# An antibody Fv against a Rhodospirillum rubrum protein, one change at a time

The target, annotated as a twin-arginine translocation pathway signal protein from Rhodospirillum rubrum: MSWSRRQALVLLAGALVPAGCGFRPMLADRPGAAGRGGASGALAGIYVHSVTYSKEEDARFGQEIRNALIDRLGLPDQPTYGLTLVGSLIRRSSGITKRDRTTRYTMSASITFQLRALDRAGVQPPKPLLSGTETSWAAYDVIGSPFANEMNERDAVSRTAEQIADQLYTRLGAYFSQAPAPAGRVL

The starting antibody Fv: VH: QVQLKQSGAELVRPGASVKLSCKASGYTFNDRNMNWLKKRPGQGLEWIARIYLDTGGAYYNENFKDKATLTAEKSSSNVYMQLSSLTSEDSAVYFCARPAPGLPPGSGRALAVWGTGTTVTVSS VL: DIVMTQSQKFMSTSGGDRVSITCKTSQNVLTPVAWFQQKPGQSPKLLIYSASNRYTGVSDRFTGSGSGTEFIFTISYAQSEDLADYFCHQTGQTPLTFGAGTKLELK

Co-folded model of the target and the binder:
Amino acid sequence: MSWSRRQALVLLAGALVPAGCGFRPMLADRPGAAGRGGASGALAGIYVHSVTYSKEEDARFGQEIRNALIDRLGLPDQPTYGLTLVGSLIRRSSGITKRDRTTRYTMSASITFQLRALDRAGVQPPKPLLSGTETSWAAYDVIGSPFANEMNERDAVSRTAEQIADQLYTRLGAYFSQAPAPAGRVL
Amino acid sequence: QVQLKQSGAELVRPGASVKLSCKASGYTFNDRNMNWLKKRPGQGLEWIARIYLDTGGAYYNENFKDKATLTAEKSSSNVYMQLSSLTSEDSAVYFCARPAPGLPPGSGRALAVWGTGTTVTVSS
Amino acid sequence: DIVMTQSQKFMSTSGGDRVSITCKTSQNVLTPVAWFQQKPGQSPKLLIYSASNRYTGVSDRFTGSGSGTEFIFTISYAQSEDLADYFCHQTGQTPLTFGAGTKLELK
């Protein structure tokens, strides 16, 4: 099964929570109708999980990505999809002095993601509807004081997190806009 | 109801710096980003930057990365913007703004809550 | 950057007429487009979000439509209190961007 199969997708409940909820039962009840309400409705149902990472030093990146994604997607009360995320930062020296002291790093950031329909039955775990990797990079200097160097690194984390969030939001939107109306999606 | 209180008008000299503040009241914990925007007469709004109160992480419009610095004081729900190396082109009204609590998920989180604006005038 | 273009700098109304303002985007933004009203000396006020949803307390005279790259804001019958600047805004990608605005004036 290929999730990358030319972005095969479009998308993809009641008046339960009227306060502040922009999704009406009509939009939620007609997935894929003209494609417009379906994409908005599907994006609104995505729960963004905490980012998993292998190194404690990547914890800030994980929080920044989740903040940026929640800023775009929100926090649904009754999610219909789960978005799991695995984060990785790689820092490589890209500038050195004559004594081999690093003066500049290139930060390569990546998020591997899986989007799943939430399955409430005792059925086998659901297959990912979409999976992939989004990447970004940023450079930063480390020739200043220890405090200035830390601030430069934090800025690079924020820059890569924001870029990845833009990319992933666009990809999720494209997926749900192209998917045929899914008949079997159940919570 | 969420309200954003901004600091008062500033009259400053070229080359100086100024620090503007924006305090949220009635703010829910879950809506902790803040945006800063610039408005000059006869021009459209320009987005300067966004900061998250929980991490202090800020992201800047490239056009303002050498001009503006955002900081946050999360215990008091204050956000600050320092503008440096001021010129006459920095004379403007500066707004803080954020999404309203209760906007639906997936809405792209429209900026529903705005401060009253701070006028900065740079004169010799 | 996503450019938001409002080709109409000015619109005139005699009162009671229908006014429509178009916003075109340089890229497909899906639906995270908002419309704002701003009167002189005041903060912008959100009218429409997600292309077509009225914000809380906004008159049903204001409607929005469109998707992708073209969005339309309509006042079904203009009143004197509607004389203001109107601009579109996208929040789907950073940097956040705005249309230059359309000023609604009395004919």

The site is mostly helical. One stretch runs from R60 to R72 and leads into a loop at G74, L75 and P76, while another runs from D155 to S177. Both mix acidic, basic and uncharged side chains.

Binder residues carry H: for the heavy chain or L: for the light chain, numbered sequentially along each, and target residues have no prefix. Each step is compared with the working design, the best so far. Every structure and binding effect here comes from computation, not from experiment.

## The CDR-H3 loop

Q: H:R109 rests against D71. Is the version with R to I at position H:109 predicted to bind better than the starting design?

A: No, it is predicted to be a far poorer binder, and no reliable pose emerges. Isoleucine is shorter and uncharged, which probably suits the acidic D71 less well.

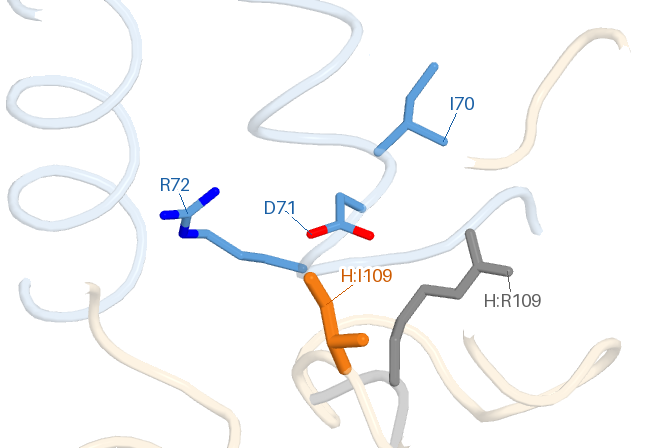
R to I at H:109 near I70, D71 and R72, with the old side chain in gray, the new one in orange and target residues in blue. Dashes in these pictures mark polar contacts in a single prediction; some don't hold up in repeat predictions, and the text doesn't count them.

Q: At the same contact with D71, is R to W at position H:109 predicted to improve, impair or maintain binding?

A: It is predicted to impair binding severely, again leaving the pose uncertain. Tryptophan offers plenty of surface, so bulk alone does not seem to replace arginine.

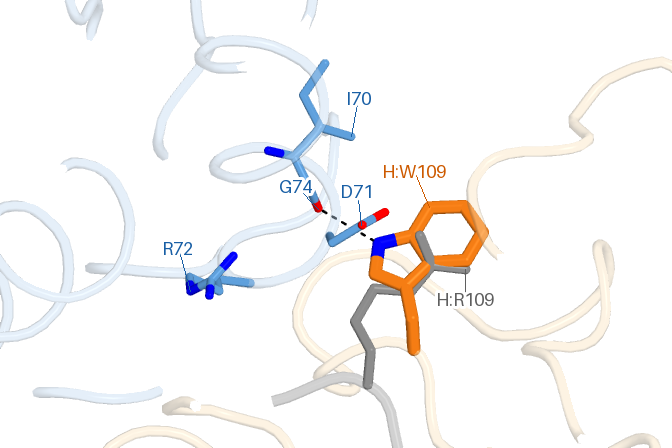
R to W at H:109, shown with I70, D71, R72 and G74.

Q: H:G106 makes a backbone-to-backbone hydrogen bond with L73. Would ordering G to A at position H:106 be expected to give a better binder?

A: No, a much worse one is expected. The pose moves, and the alanine keeps no stable contact with the target. Glycine can adopt backbone angles that alanine finds costly, and the loop may need that freedom.

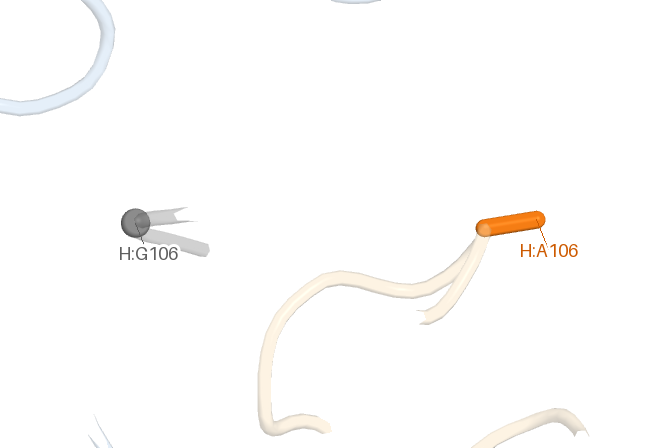
G to A at H:106, with no target residue near enough to be drawn.

## CDR-H2, the light framework and CDR-H3

Q: Quick question: H:D54 hydrogen-bonds to Q63 and N67, so does D to L at position H:54 strengthen predicted binding?

A: No, predicted binding drops steeply, with no trustworthy pose. Leucine is similar in shape to aspartate, but its side chain cannot accept hydrogen bonds from those amides, which probably explains the loss.

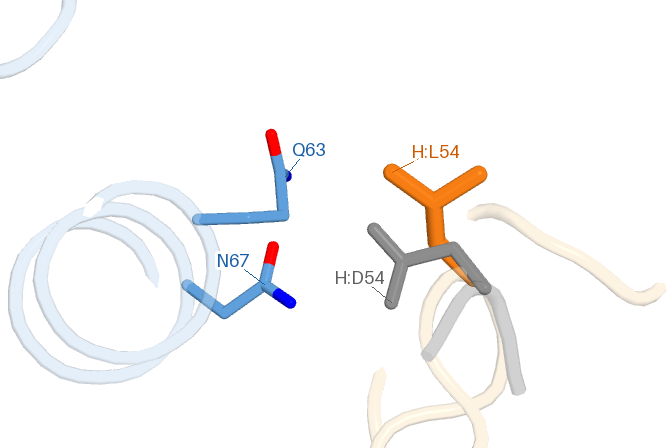
D to L at H:54, beside Q63 and N67.

Q: The framework residue L:Y49 has no lasting contact with the target. Is the version with Y to Q at position L:49 modelled as a better binder?

A: No, it is modelled as a poorer one. The glutamine makes no lasting contact either, yet the pose shifts. H:L103 gains contact with L75, and H:S107 packs against and hydrogen-bonds to Y169, while H:P105 leaves G74 and H:G106 loses its bond to L73. The tyrosine may support CDR-H3 from behind.

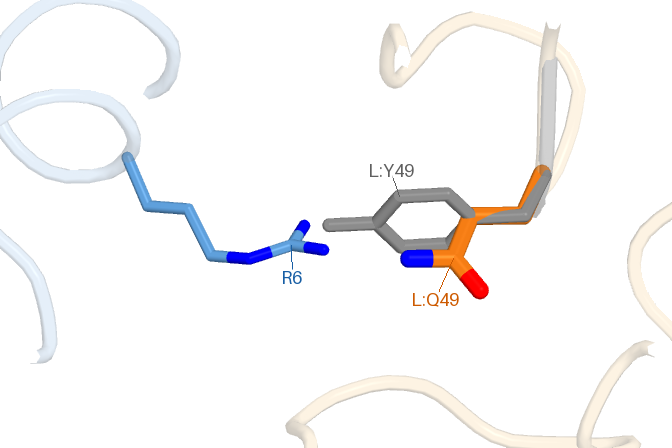
Y to Q at L:49, shown with the target's R6.

Q: Back where H:R109 meets D71, is R to L at position H:109 expected to improve, impair or maintain binding?

A: It is expected to impair binding badly. No dependable pose is found. Isoleucine, tryptophan and leucine all fare alike, suggesting that hydrophobic packing is not enough here.

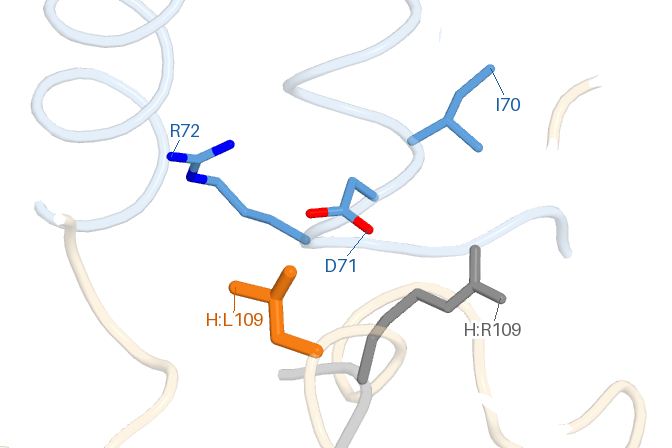
R to L at H:109, near I70, D71 and R72.

Q: H:Y59 lies against R159 and E162. Would ordering Y to D at position H:59 give a better predicted binder?

A: No, the prediction is far worse and the pose is unresolved. Aspartate could in principle pair with R159, but it removes the broad ring and brings negative charge toward E162. Either could be responsible.

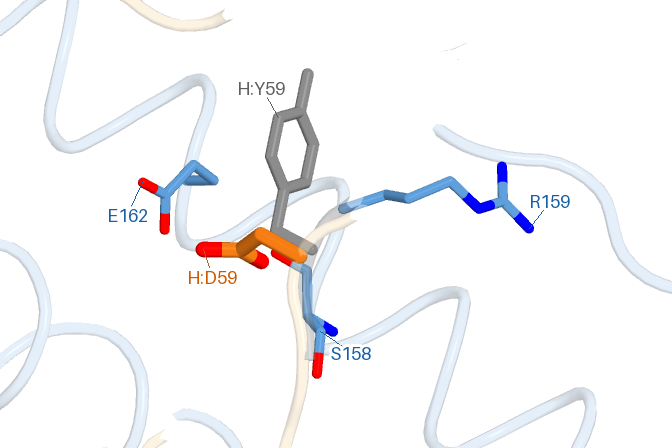
Y to D at H:59, shown with S158, R159 and E162.

## CDR-H2 and CDR-L1

Q: H:Y52 sits against N67 and D71. Does Y to F at position H:52 raise computed binding?

A: Yes, computed binding goes up, and this becomes the working design. The pose adjusts, and the ring now lies against N67 and A68. H:R50 loses its salt bridge to D71 but also moves clear of the like-charged R72. Removing the hydroxyl may let the ring settle beside the small, nonpolar A68.

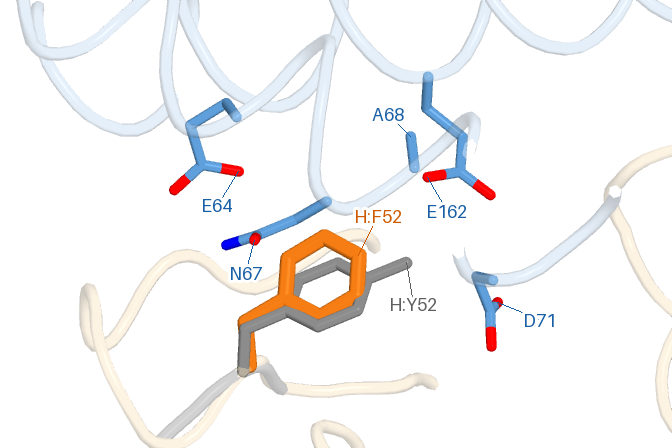
Y to F at H:52, among E64, N67, A68, D71 and E162.

Q: H:A58 only grazes D155 and S158. Is the version with A to N at position H:58 predicted to beat the working design?

A: No, they are predicted to be on par, so alanine stays. The asparagine just brushes S158. This position seems too peripheral for the added amide to matter.

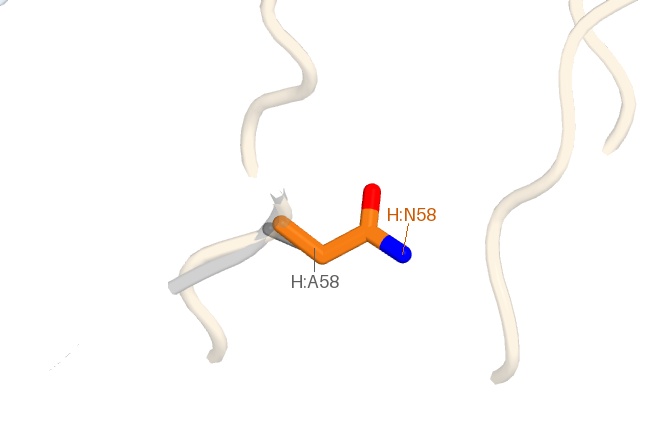
A to N at H:58, with no target residue within drawing range.

Q: L:P32 packs against Y169. Is P to N at position L:32 predicted to improve, impair or maintain binding?

A: It is predicted to improve binding, and joins H:F52 in the working design. Asparagine keeps the packing and adds a hydrogen bond to Y169, which proline's side chain cannot make. That bond is a plausible source of the gain, though the pose also shifts and H:P105 loses contact with G74.

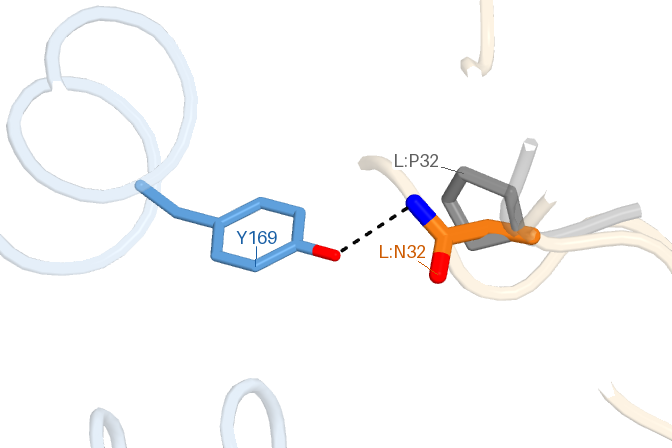
P to N at L:32, next to Y169.

Q: H:F52 rests on N67 and A68. With L:N32 now in place, would ordering F to Y at position H:52 be expected to give a better binder?

A: No, a far worse one is expected, so phenylalanine stays. The pose shifts, and the tyrosine trades A68 for D71, to which it hydrogen-bonds, while still touching N67. An extra hydrogen bond is no guarantee of a gain: this one may hold the ring in a less favorable place.

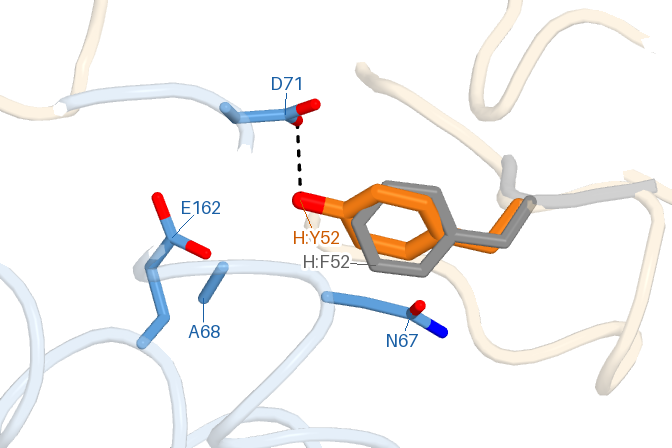
F to Y at H:52, shown with N67, A68, D71 and E162.

## Across the heavy-chain loops

Q: In the working design, H:R109 packs against D71 and R72, close to the latter's positive charge, and forms a salt bridge with E162. Does R to E at position H:109 help predicted binding?

A: No, predicted binding is far weaker, and the model cannot place the binder with confidence. Glutamate might suit R72, but it would also face D71 and E162, whose repulsion probably dominates.

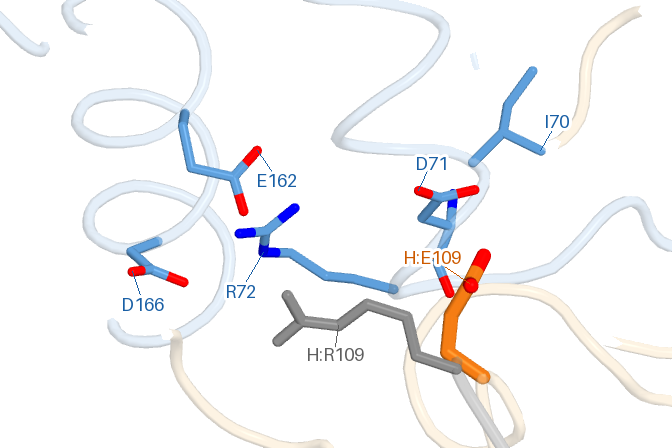
R to E at H:109, among I70, D71, R72, E162 and D166.

Q: Given those same contacts with D71, R72 and E162, is the version with R to N at position H:109 modelled as a better binder?

A: No, it is modelled as far poorer, without a settled pose. Hydrophobic, acidic and neutral polar replacements all lose heavily, which points to a need for arginine's positive charge, probably together with its reach.

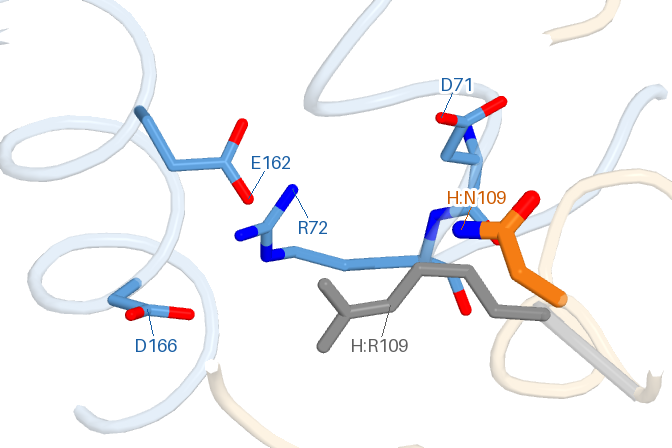
R to N at H:109, near D71, R72, E162 and D166.

Q: H:R32 hydrogen-bonds to N67 and packs against I70. Is R to Q at position H:32 expected to improve, impair or maintain binding?

A: It is expected to impair binding greatly, and no convincing pose results. Glutamine can also donate hydrogen bonds, but it may be too short to serve both N67 and I70.

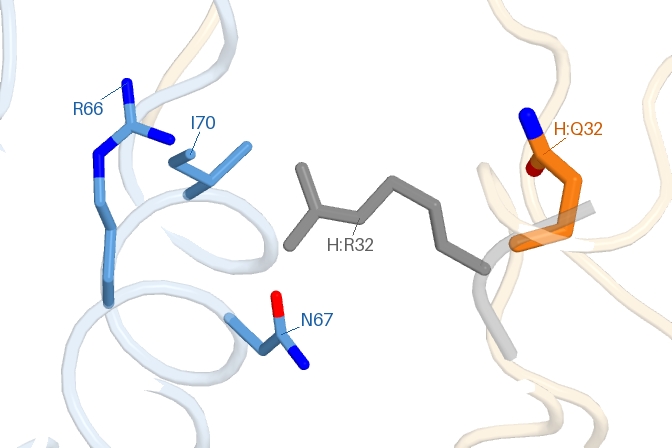
R to Q at H:32, shown with R66, N67 and I70.

Q: H:D54 still hydrogen-bonds to Q63 and N67. With H:F52 and L:N32 present, would ordering D to L at position H:54 give a better predicted binder?

A: No, the prediction is again much worse, with the pose in doubt. Seeing this in both backgrounds supports the idea that those amides need a polar partner.

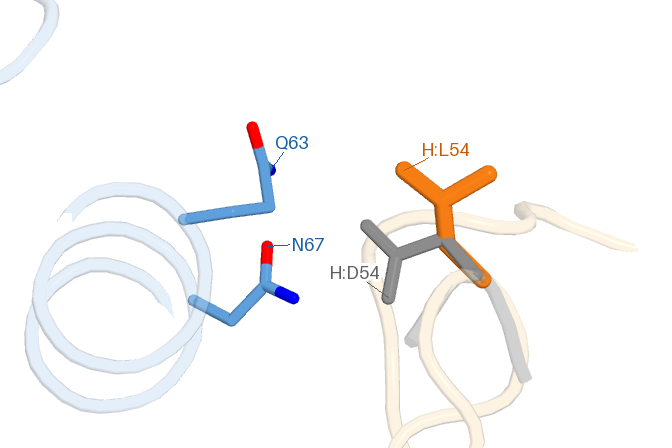
D to L at H:54, with Q63 and N67 alongside.

Q: H:P105 now packs against P76. Does P to V at position H:105 increase computed binding?

A: No, computed binding goes down. The pose moves, and valine only skims S40 and A44. Proline's rigid ring probably helps shape the loop for its contact with P76.

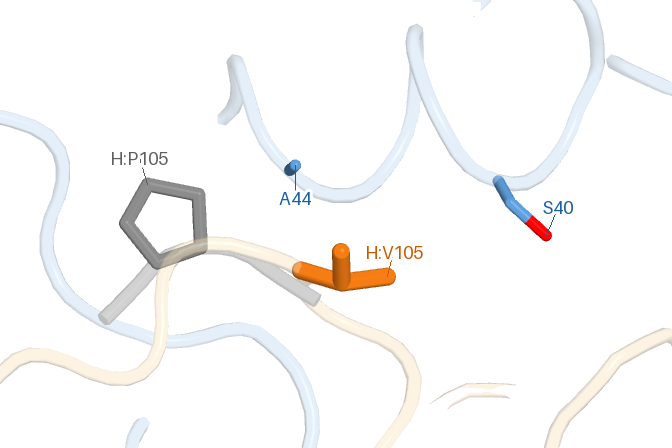
P to V at H:105, near S40 and A44.

## The whole interface

The best design carries Y to F at position H:52 and P to N at position L:32. It is predicted to bind far better than the starting design, with a confidently modelled interface.

Its sequence: VH: QVQLKQSGAELVRPGASVKLSCKASGYTFNDRNMNWLKKRPGQGLEWIARIFLDTGGAYYNENFKDKATLTAEKSSSNVYMQLSSLTSEDSAVYFCARPAPGLPPGSGRALAVWGTGTTVTVSS VL: DIVMTQSQKFMSTSGGDRVSITCKTSQNVLTNVAWFQQKPGQSPKLLIYSASNRYTGVSDRFTGSGSGTEFIFTISYAQSEDLADYFCHQTGQTPLTFGAGTKLELK

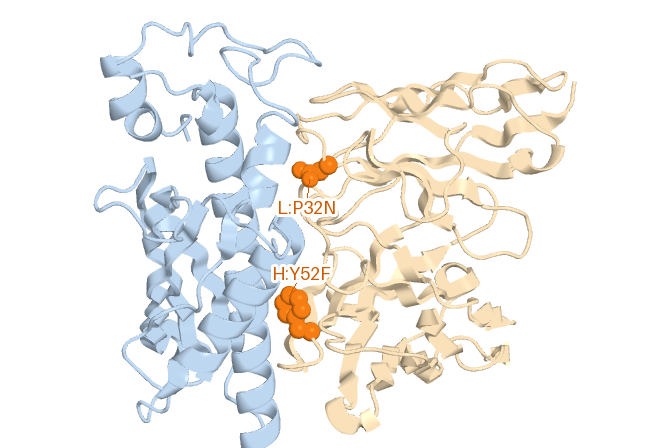
The final complex, with the target in pale blue, the binder in pale orange and the changed side chains as orange spheres.

Along the R60 to R72 stretch, the predictions favor phenylalanine at H:52 against N67 and A68, aspartate at H:54 for Q63 and N67, and arginine at H:32 for N67 and I70. H:N33 also hydrogen-bonds to D71, and H:T55 and H:G57 to E64, though no step tests them.

On the other stretch, they favor tyrosine at H:59 over R159 and E162, and asparagine at L:32 to hydrogen-bond with Y169. Arginine at H:109 links the two sides by touching D71 and pairing with E162. The untested H:R50 and L:T94 also engage E162.

The predictions argue against restoring the hydroxyl at H:52, making H:54 hydrophobic, shortening H:R32, or putting an acid at H:59 or H:109 near E162. They also favor keeping H:P105, H:G106 and L:Y49, which appear to hold CDR-H3 in shape for this target.